The target is a PPOX class F420-dependent oxidoreductase from Actinomycetota.

Target sequence: MPSIDTDIATLSRSRYAVLRTYRRDGSPVDTPIWFVIEGRTALFRTKIGPKTRRLQARGDVQLTACDHRGTPQGAAVPGRARMLSGDEAQHGNTTLHRRYGWQWNIVPLLKIPGVTNVHRELPLREKLRRARHRGLWPDSAIVAVDL

Starting antibody Fv, numbered sequentially along each chain: VH: QVQLQQSGAELVKPGASVKLSCKASGYTFTDYFMYWVKQRPGQGLEWIGEIYPFNGSTNFNEKFKSKATLTVDKSSSTAYMQLSSLTSEDSAVYYCTRHAASRYWGQGTLVTVSA VL: DIQMTQSPASLSVSVGETVTITCRASENIGDELAWYQQKQGKSPQLLVYAADNLADGVPSRFSGSGSGTQYSLKINSLQSEDFGSYYCQHYLILPFTFGGGTKLEIK

The predicted pose of the binder on its target:
């Protein structure tokens, strides 16, 4: 029987995961995320949209660590997602910014399966402007997954 | 609680300059862009420009680039906009607001340019 | 610059009616669109961000929709407190321009 600590250790060695969320009918939707582990909690930032709507409707999720190409690196770990607000969201954003800093600026240039965003098409000046901003963008959310 | 408190109304003569202030509280001032917006009486909203208090960098709507100067004082968490060479076209309410899709707006400062 | 074309410019309606206001962007803005309500003499107040997300405290009779270059704000079952002016704004690429506004008046 694998321990939760072993599964969390596997996640902690990875920067990438596939997040499994569920539609109301129970069908799964897999999306890639960049995350950081803080104790037994995974934190990630995502654009508000279909993923966040699914999480608000249904908080049970699975995380599967993967490499930068999306290849699984461990077993799926069940978790409970919650949307952060206020001071928790600010802390989560700071934690992710500390971990990923300039890397957030290059995420749109990485080959991550299933990742596309408007930022790849922005002029360089606008990309740099967004990259320097420390605050949480209005259409971004910080999600905590309790494992 | 986030608040943006703007300076009081200004009555000024054509050709003069005026400096408007916007004091921020309830959040980390240096983390968010501060935007300025113009609204003439009975008219719509125009985006003037922004300043990033962390490093003082600015970007302007080209229409306002020669009209407005944006600065900050980090120690007082206050943003400033100076409007120069005032004309009747500058008579408006000016708002400060934080970050795009702005949840937090100052109450506005009325500037009246009158001979 | 991205131009935002908002229509109608004004609308005269009765309490209880359903209203739709539209906003067209000159370029794809990737759902980076906000809607504001402004009552006379007051600062604008955020209603919708990211095209279809209600700001905290906004009644569910408001909804945003659209994608690409075409966006709408819908107000179901209008209430007396909903009269005022409405603006869209994009926030994709500077400058973050506003639509021309829609004045919503009592019939």
């Amino acid at each position: 029987m694998p321990s939760i600590d072993t599964d969390i250790a596997t996640l902690s060695r990875s920067r990438y995961a596939v997040l499994r969320t569920y539609r109301r009918d129970g069908s799964p939707v897999d999306t890639p995320i960049w995350f950081v582990i803080e104790g037994r909690t995974a934190l990630f930032r995502t654009k508000i949209g279909p993923k966040t709507r699914r999480l608000q409707a249904r908080g049970d999720v699975q995380l599967t660590a993967c490499d930068h190409r999306g290849t699984p690196q461990g077993a799926a770990v069940p978790g409970r997602a919650r949307m952060l607000s206020g001071d928790e969201a600010q802390h989560g954003n700071t934690t992710l910014h500390r971990r990923y800093g300039w890397q957030w600026n290059i995420v749109p240039l990485l080959k991550i399966p299933g990742v596309t965003n408007v930022h790849r098409e922005l002029p360089l000046r606008e990309k740099l402007r967004r990259a320097r901003h420390r605050g949480l963008w209005p259409d971004s959310a910080i999600v905590a997954v309790d494992l | 609680q986030v608040q943006l408190q703007q300076s009081g109304a200004e009555l000024v003569k054509p050709g003069a300059s005026v400096k408007l202030s916007c004091k921020a509280s309830g959040y980390t001032f240096t983390d968010y862009f501060m935007y300025w917006v113009k609204q003439r009486p009975g008219q719509g909203l125009e985006w003037i420009g922004e300043i990033y208090p962390f490093n003082g960098s600015t970007n302007f709507n080209e229409k306002f680039k020669s009209k407005a100067t944006l600065t900050v004082d980090k120690s007082s968490s206050t943003a400033y906009m100076q409007l120069s060479s005032l004309t009747s076209e500058d008579s408006a309410v000016y708002y400060c607001t934080r970050h795009a899709a702005s949840r937090y707006w100052g109450q506005g400062t009325l500037v009246t340019v009158s001979a | 610059d991205i131009q935002m074309t908002q229509s109608p410019a004004s609308l005269s309606v009765s309490v209880g009616e359903t209203v739709t206001i539209t906003c067209r962007a000159s370029e794809n803005i990737g759902d980076e669109l906000a809607w504001y309500q402004q009552k006379q003499g007051k600062s604008p107040q955020l209603l919708v961000y990211a095209a279809d997300n209600l700001a905290d405290g906004v009644p569910s009779r408001f909804s945003g929709s659209g994608s690409g270059t075409q966006y709408s704000l819908k107000i179901n079952s209008l209430q007396s407190e909903d009269f005022g002016s409405y603006y869209c704004q994009h926030y994709l690429i500077l400058p973050f321009t506003f639509g021309g506004g829609t004045k919503l008046e009592i019939k």

Every structure and every effect on binding here comes from a computer prediction, not a measurement.

The first step is light-chain Y49W, at a framework tyrosine that lies against target I48 and P138. Predicted affinity decreases, and the starting design remains the incumbent, the best so far. Tryptophan keeps both contacts and adds target D139, while heavy-chain H99 loses touch with target H133. The larger ring may disturb the surrounding fit.

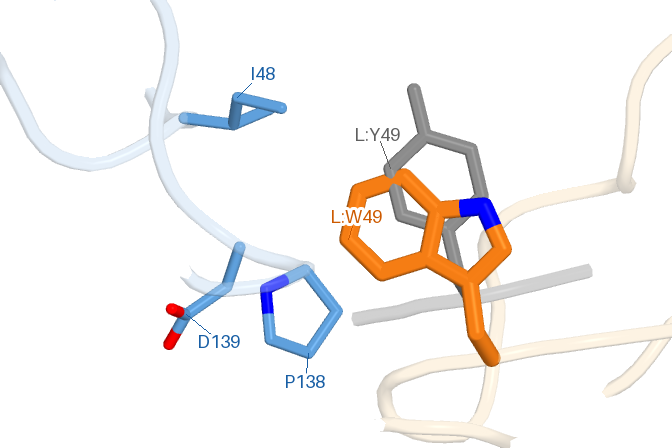
Light-chain Y49W beside target I48, P138 and D139, with the old side chain gray, the new one orange and target residues blue. Here and below, any dashes link polar atoms that lie close in one sampled model; the discussion ignores those that don't recur across predictions.

Step two, heavy-chain H99Q, replaces a CDR-H3 histidine that rests on target H133, W137 and P138. The modelled interface improves, making this the incumbent. Glutamine stays against P138 and hydrogen-bonds to the backbone of target L136. That bond plausibly outweighs the lost packing, which includes the contact between light-chain Y49 and target P138.

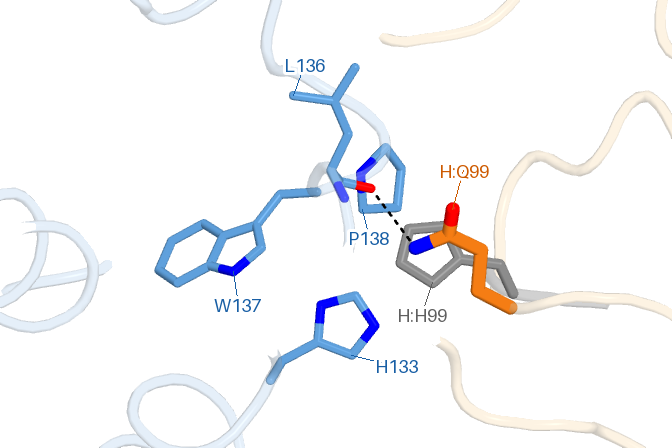
Heavy-chain H99Q with target H133, L136, W137 and P138.

Step three is heavy-chain D31G. This CDR-H1 aspartate lies along target R134 and forms a salt bridge with it, while its backbone bonds to target H133 and G135. Predicted affinity decreases, so aspartate stays. Glycine preserves the backbone bonds, which points to the missing side-chain contact with R134 as the cost.

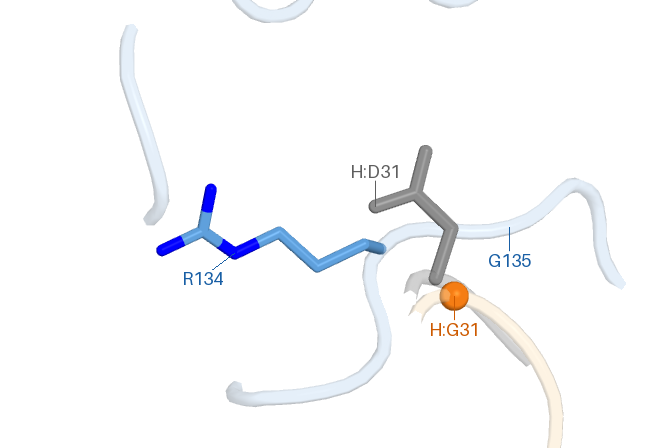
Heavy-chain D31G with target R134 and G135.

In step four, light-chain A50V enlarges a CDR-L2 alanine touching target D139. The modelled interface is about as good as before, and the incumbent stands. Valine also reaches target I48, but light-chain Y91 loses its hydrogen bond and packing with target D139. Gain and loss may cancel.

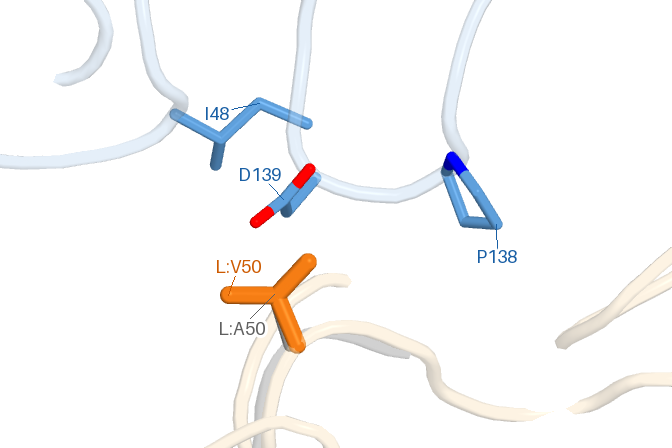
Light-chain A50V near target I48, P138 and D139.

Step five, light-chain Y91F, removes a hydroxyl in CDR-L3. The tyrosine contacts target P138 and D139, hydrogen-bonds to D139, and bonds through its backbone to target R130. Predicted affinity decreases sharply, and the mutation is dropped. The variant cannot be placed reliably on the target. Losing the bond to D139 is a possible cause, though an incomplete one, since step four loses it without a net penalty.

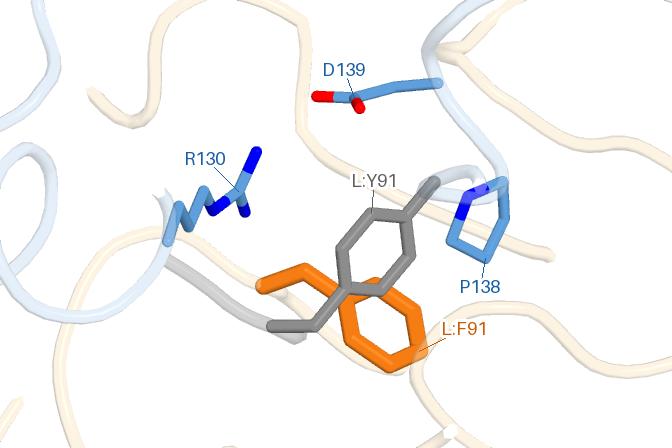
Light-chain Y91F with target R130, P138 and D139.

Step six pairs heavy-chain D31Y and Q99D, replacing the salt-bridge partner of target R134 and the glutamine that engages target L136 and P138. Predicted affinity is essentially unchanged, and neither mutation is kept. The tyrosine leans on R134 and retains the backbone bonds, whereas the new aspartate only grazes L136 and P138. Heavy-chain F33 and A100 gain contact with target W137, and heavy-chain Y35 loses its bond to target R129. The two mutations' effects cannot be separated.

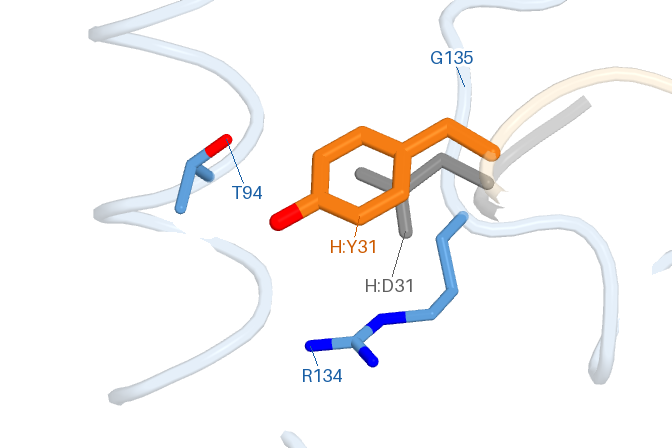
Heavy-chain D31Y with target T94, R134 and G135.

Step seven is light-chain G30Q, at a CDR-L1 glycine that scarcely reaches target V118. The modelled interface holds level, leaving the incumbent in place. Glutamine meets target E121, and the heavy-chain F33 backbone gains a bond to target H133. The contacts do not explain why these additions bring no benefit.

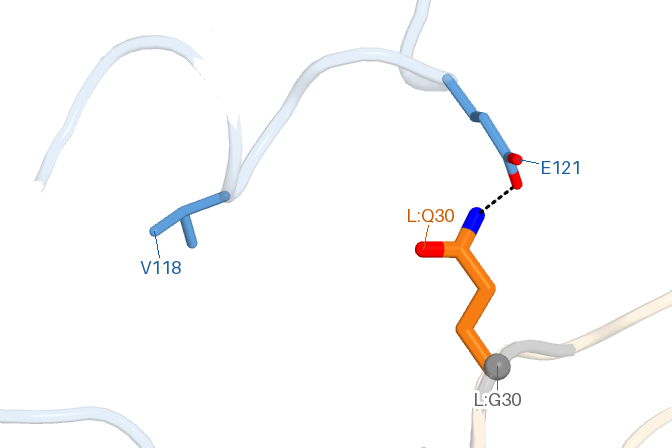
Light-chain G30Q near target V118 and E121.

Step eight combines heavy-chain Y52R with light-chain I93N. The CDR-H2 tyrosine hydrogen-bonds to the backbone of target R132 and R134 and rests against R132 and H133; the CDR-L3 isoleucine contacts target L122 and P123. The modelled interface deteriorates severely, and both are discarded. No dependable binding arrangement emerges. Arginine brings positive charge to an arginine-rich stretch, and asparagine makes a hydrophobic contact polar, so either could be responsible.

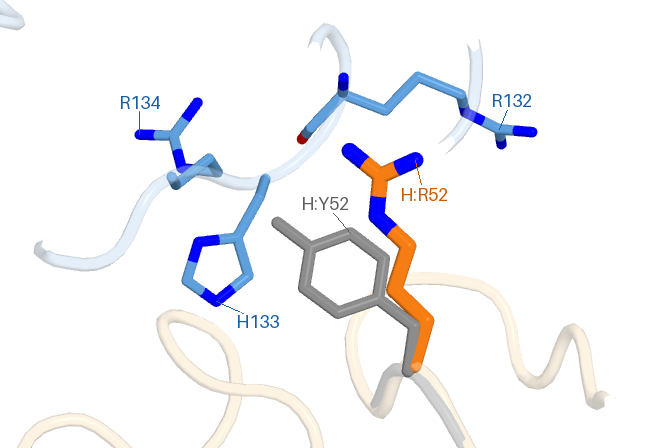
Heavy-chain Y52R, laid onto the earlier design's pose, with target R132, H133 and R134.

In step nine, light-chain L94D changes a CDR-L3 leucine lying against target R129. There is a large decrease in predicted affinity, so leucine stays. The complex is too uncertain to read contacts from. Aspartate might seem a natural partner for arginine, but R129 already pairs with heavy-chain E50, and probably benefits more from nonpolar cover than from a second acid.

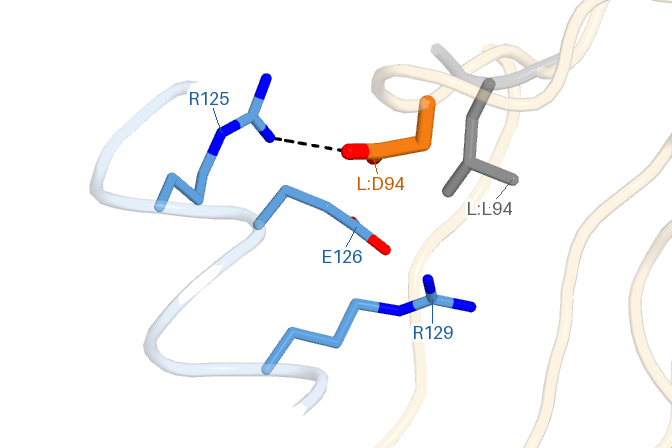
Light-chain L94D with target R125, E126 and R129.

Step ten is light-chain N53W, at a CDR-L2 asparagine that just brushes target I48. Predicted affinity increases, and this variant becomes the incumbent. Tryptophan spreads across target I48, T52, R53, Q56 and M83. Its broad ring likely buries a surface that asparagine leaves open, including the carbon portions of polar side chains.

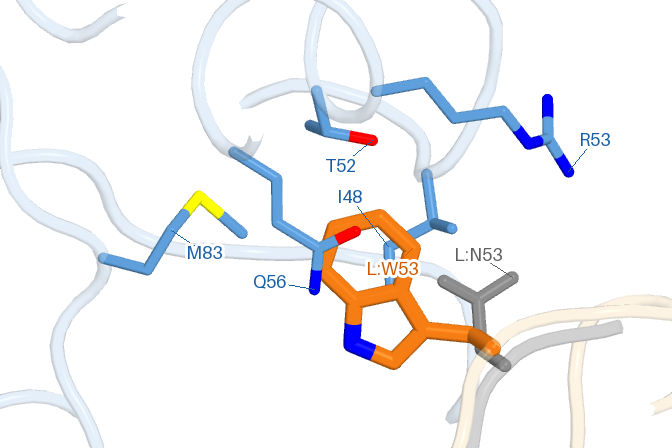
Light-chain N53W with target I48, T52, R53, Q56 and M83.

Step eleven, heavy-chain Y52N, shortens the residue that touches target R132 and H133 and bonds to the backbone of R132 and R134. The modelled interface deteriorates greatly, and tyrosine is retained. No trustworthy placement is found. Asparagine can form hydrogen bonds, but presumably cannot span the distance to the target backbone.

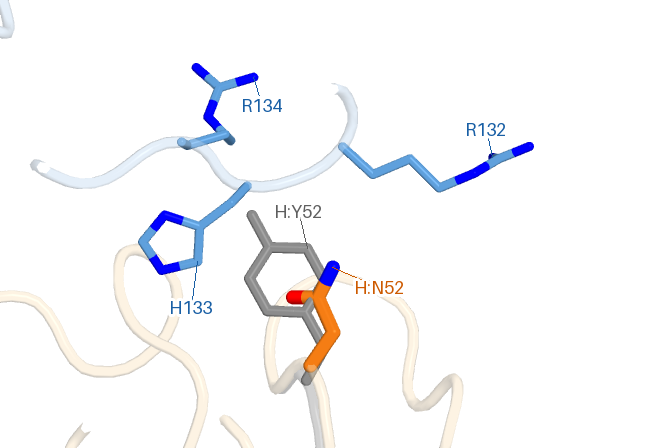
Heavy-chain Y52N with target R132, H133 and R134.

Step twelve is light-chain Y91L. In the incumbent, this tyrosine touches and hydrogen-bonds to target D139, with its backbone bonded to target R130. Predicted affinity decreases steeply, and the incumbent is unchanged. The variant's position on the target is unresolved. Leucine and phenylalanine both lack the hydroxyl, suggesting that hydrophobic bulk alone is insufficient here.

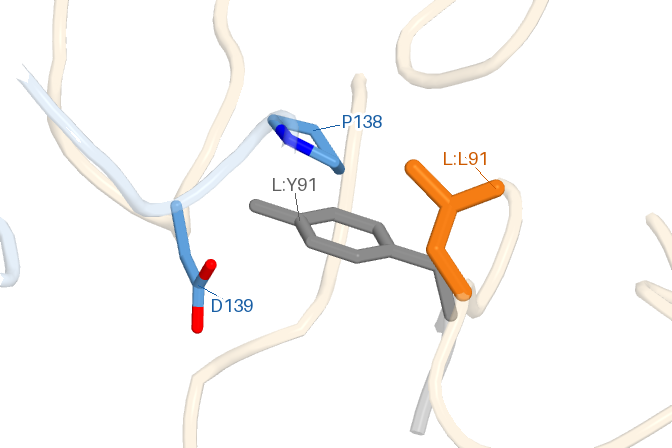
Light-chain Y91L beside target P138 and D139.

Step thirteen joins heavy-chain N59D with light-chain Y49H. The CDR-H2 asparagine hydrogen-bonds to target R125, and the tyrosine sits against target I48 and P138. The modelled interface improves, and both mutations enter the incumbent. Histidine hydrogen-bonds to target D139 and the P138 backbone, while the aspartate makes only glancing contact with target R129. Light-chain E32 gains a bond and packing with target H119, light-chain A50 shifts from target I48 to D139, and heavy-chain Y52 loses its packing but keeps its bonds. A compact polar ring may suit the D139 loop better than tyrosine or tryptophan, and the added acid may complement nearby target arginines. Neither mutation is tested alone, so the credit belongs to the pair.

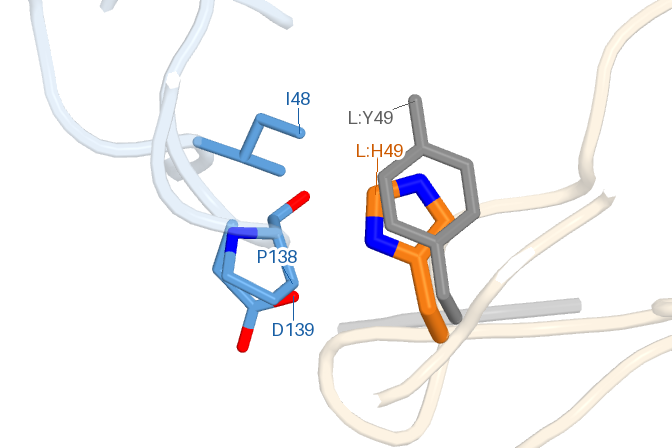
Light-chain Y49H with target I48, P138 and D139.

Step fourteen, heavy-chain Y52K, replaces the tyrosine now held by its bonds to the backbone of target R132 and R134. Predicted affinity decreases heavily, and lysine is rejected. The prediction settles on no convincing complex. A flexible cation is probably a poor substitute for a rigidly positioned hydroxyl among so many arginines.

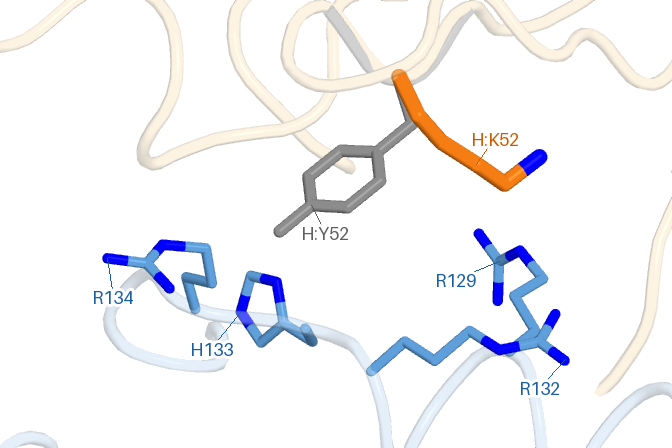
Heavy-chain Y52K, laid onto the earlier design's pose, with target R129, R132, H133 and R134.

In step fifteen, light-chain D31N neutralizes a CDR-L1 aspartate at the fringe of target D139. Little changes in predicted affinity, and the incumbent stays. Asparagine is equally peripheral, although heavy-chain Y52 regains contact with target H133 and light-chain Y91 with target P138. The position seems too distant for its charge to matter much.

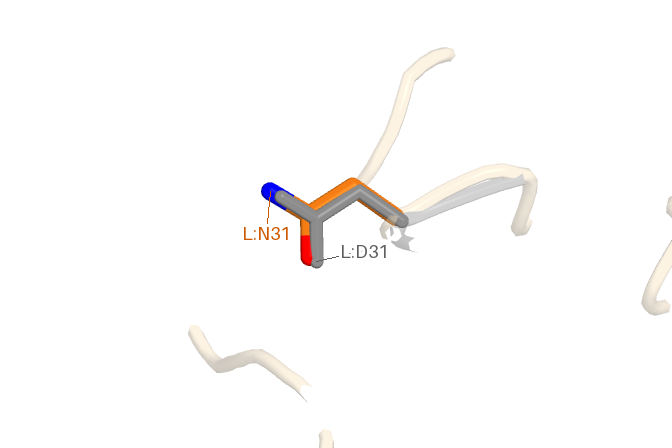
Light-chain D31N, with no target residue close enough to be drawn.

Step sixteen makes heavy-chain Y52R by itself, again replacing the partner of the target R132 and R134 backbone. The modelled interface deteriorates drastically, so tyrosine remains. Once more the binding geometry is uncertain. Arginine is thus damaging without light-chain I93N. Charge repulsion may contribute, but neutral asparagine also fails at heavy-chain position 52, so the shared cause is likely the loss of tyrosine's reach and bonding geometry.

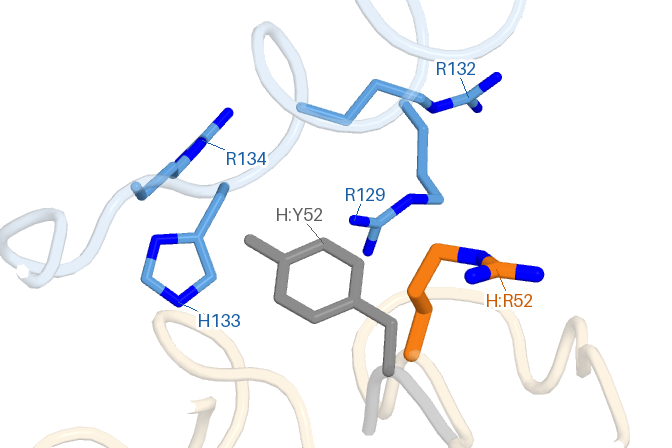
Heavy-chain Y52R with target R129, R132, H133 and R134.

The best design overall is the incumbent from step thirteen, carrying heavy-chain H99Q and N59D with light-chain Y49H and N53W. Its modelled interface is far better than the starting one, and is predicted with moderate confidence.

Final sequences: VH: QVQLQQSGAELVKPGASVKLSCKASGYTFTDYFMYWVKQRPGQGLEWIGEIYPFNGSTDFNEKFKSKATLTVDKSSSTAYMQLSSLTSEDSAVYYCTRQAASRYWGQGTLVTVSA VL: DIQMTQSPASLSVSVGETVTITCRASENIGDELAWYQQKQGKSPQLLVHAADWLADGVPSRFSGSGSGTQYSLKINSLQSEDFGSYYCQHYLILPFTFGGGTKLEIK

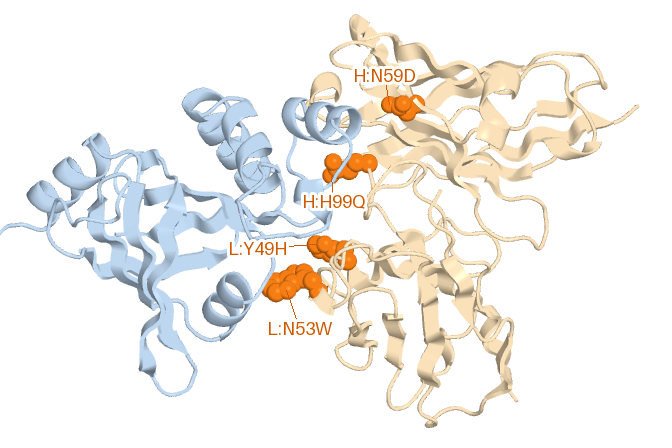
The whole final complex, with the target pale blue, the binder pale orange and side chains that differ from the start as orange spheres.

Against this target, the predictions favor tyrosines at heavy-chain 52 and light-chain 91, bonding respectively to the target backbone at R132 and R134 and to target D139. Acids meet the target's arginines: heavy-chain D31 and E50 pair with R134 and R129, and light-chain E32 and D52 with R130 and R53, although only the first of these acids is probed by mutation. Target R129 also receives nonpolar cover from heavy-chain F33 and light-chain L94 and F96.

The predictions further favor a broad aromatic at light-chain 53, glutamine over histidine at heavy-chain 99, and histidine at light-chain 49 together with aspartate at heavy-chain 59. They argue against short or positive side chains at heavy-chain 52, removing the hydroxyl at light-chain 91, an acid at light-chain 94, tryptophan at light-chain 49 and glycine at heavy-chain 31.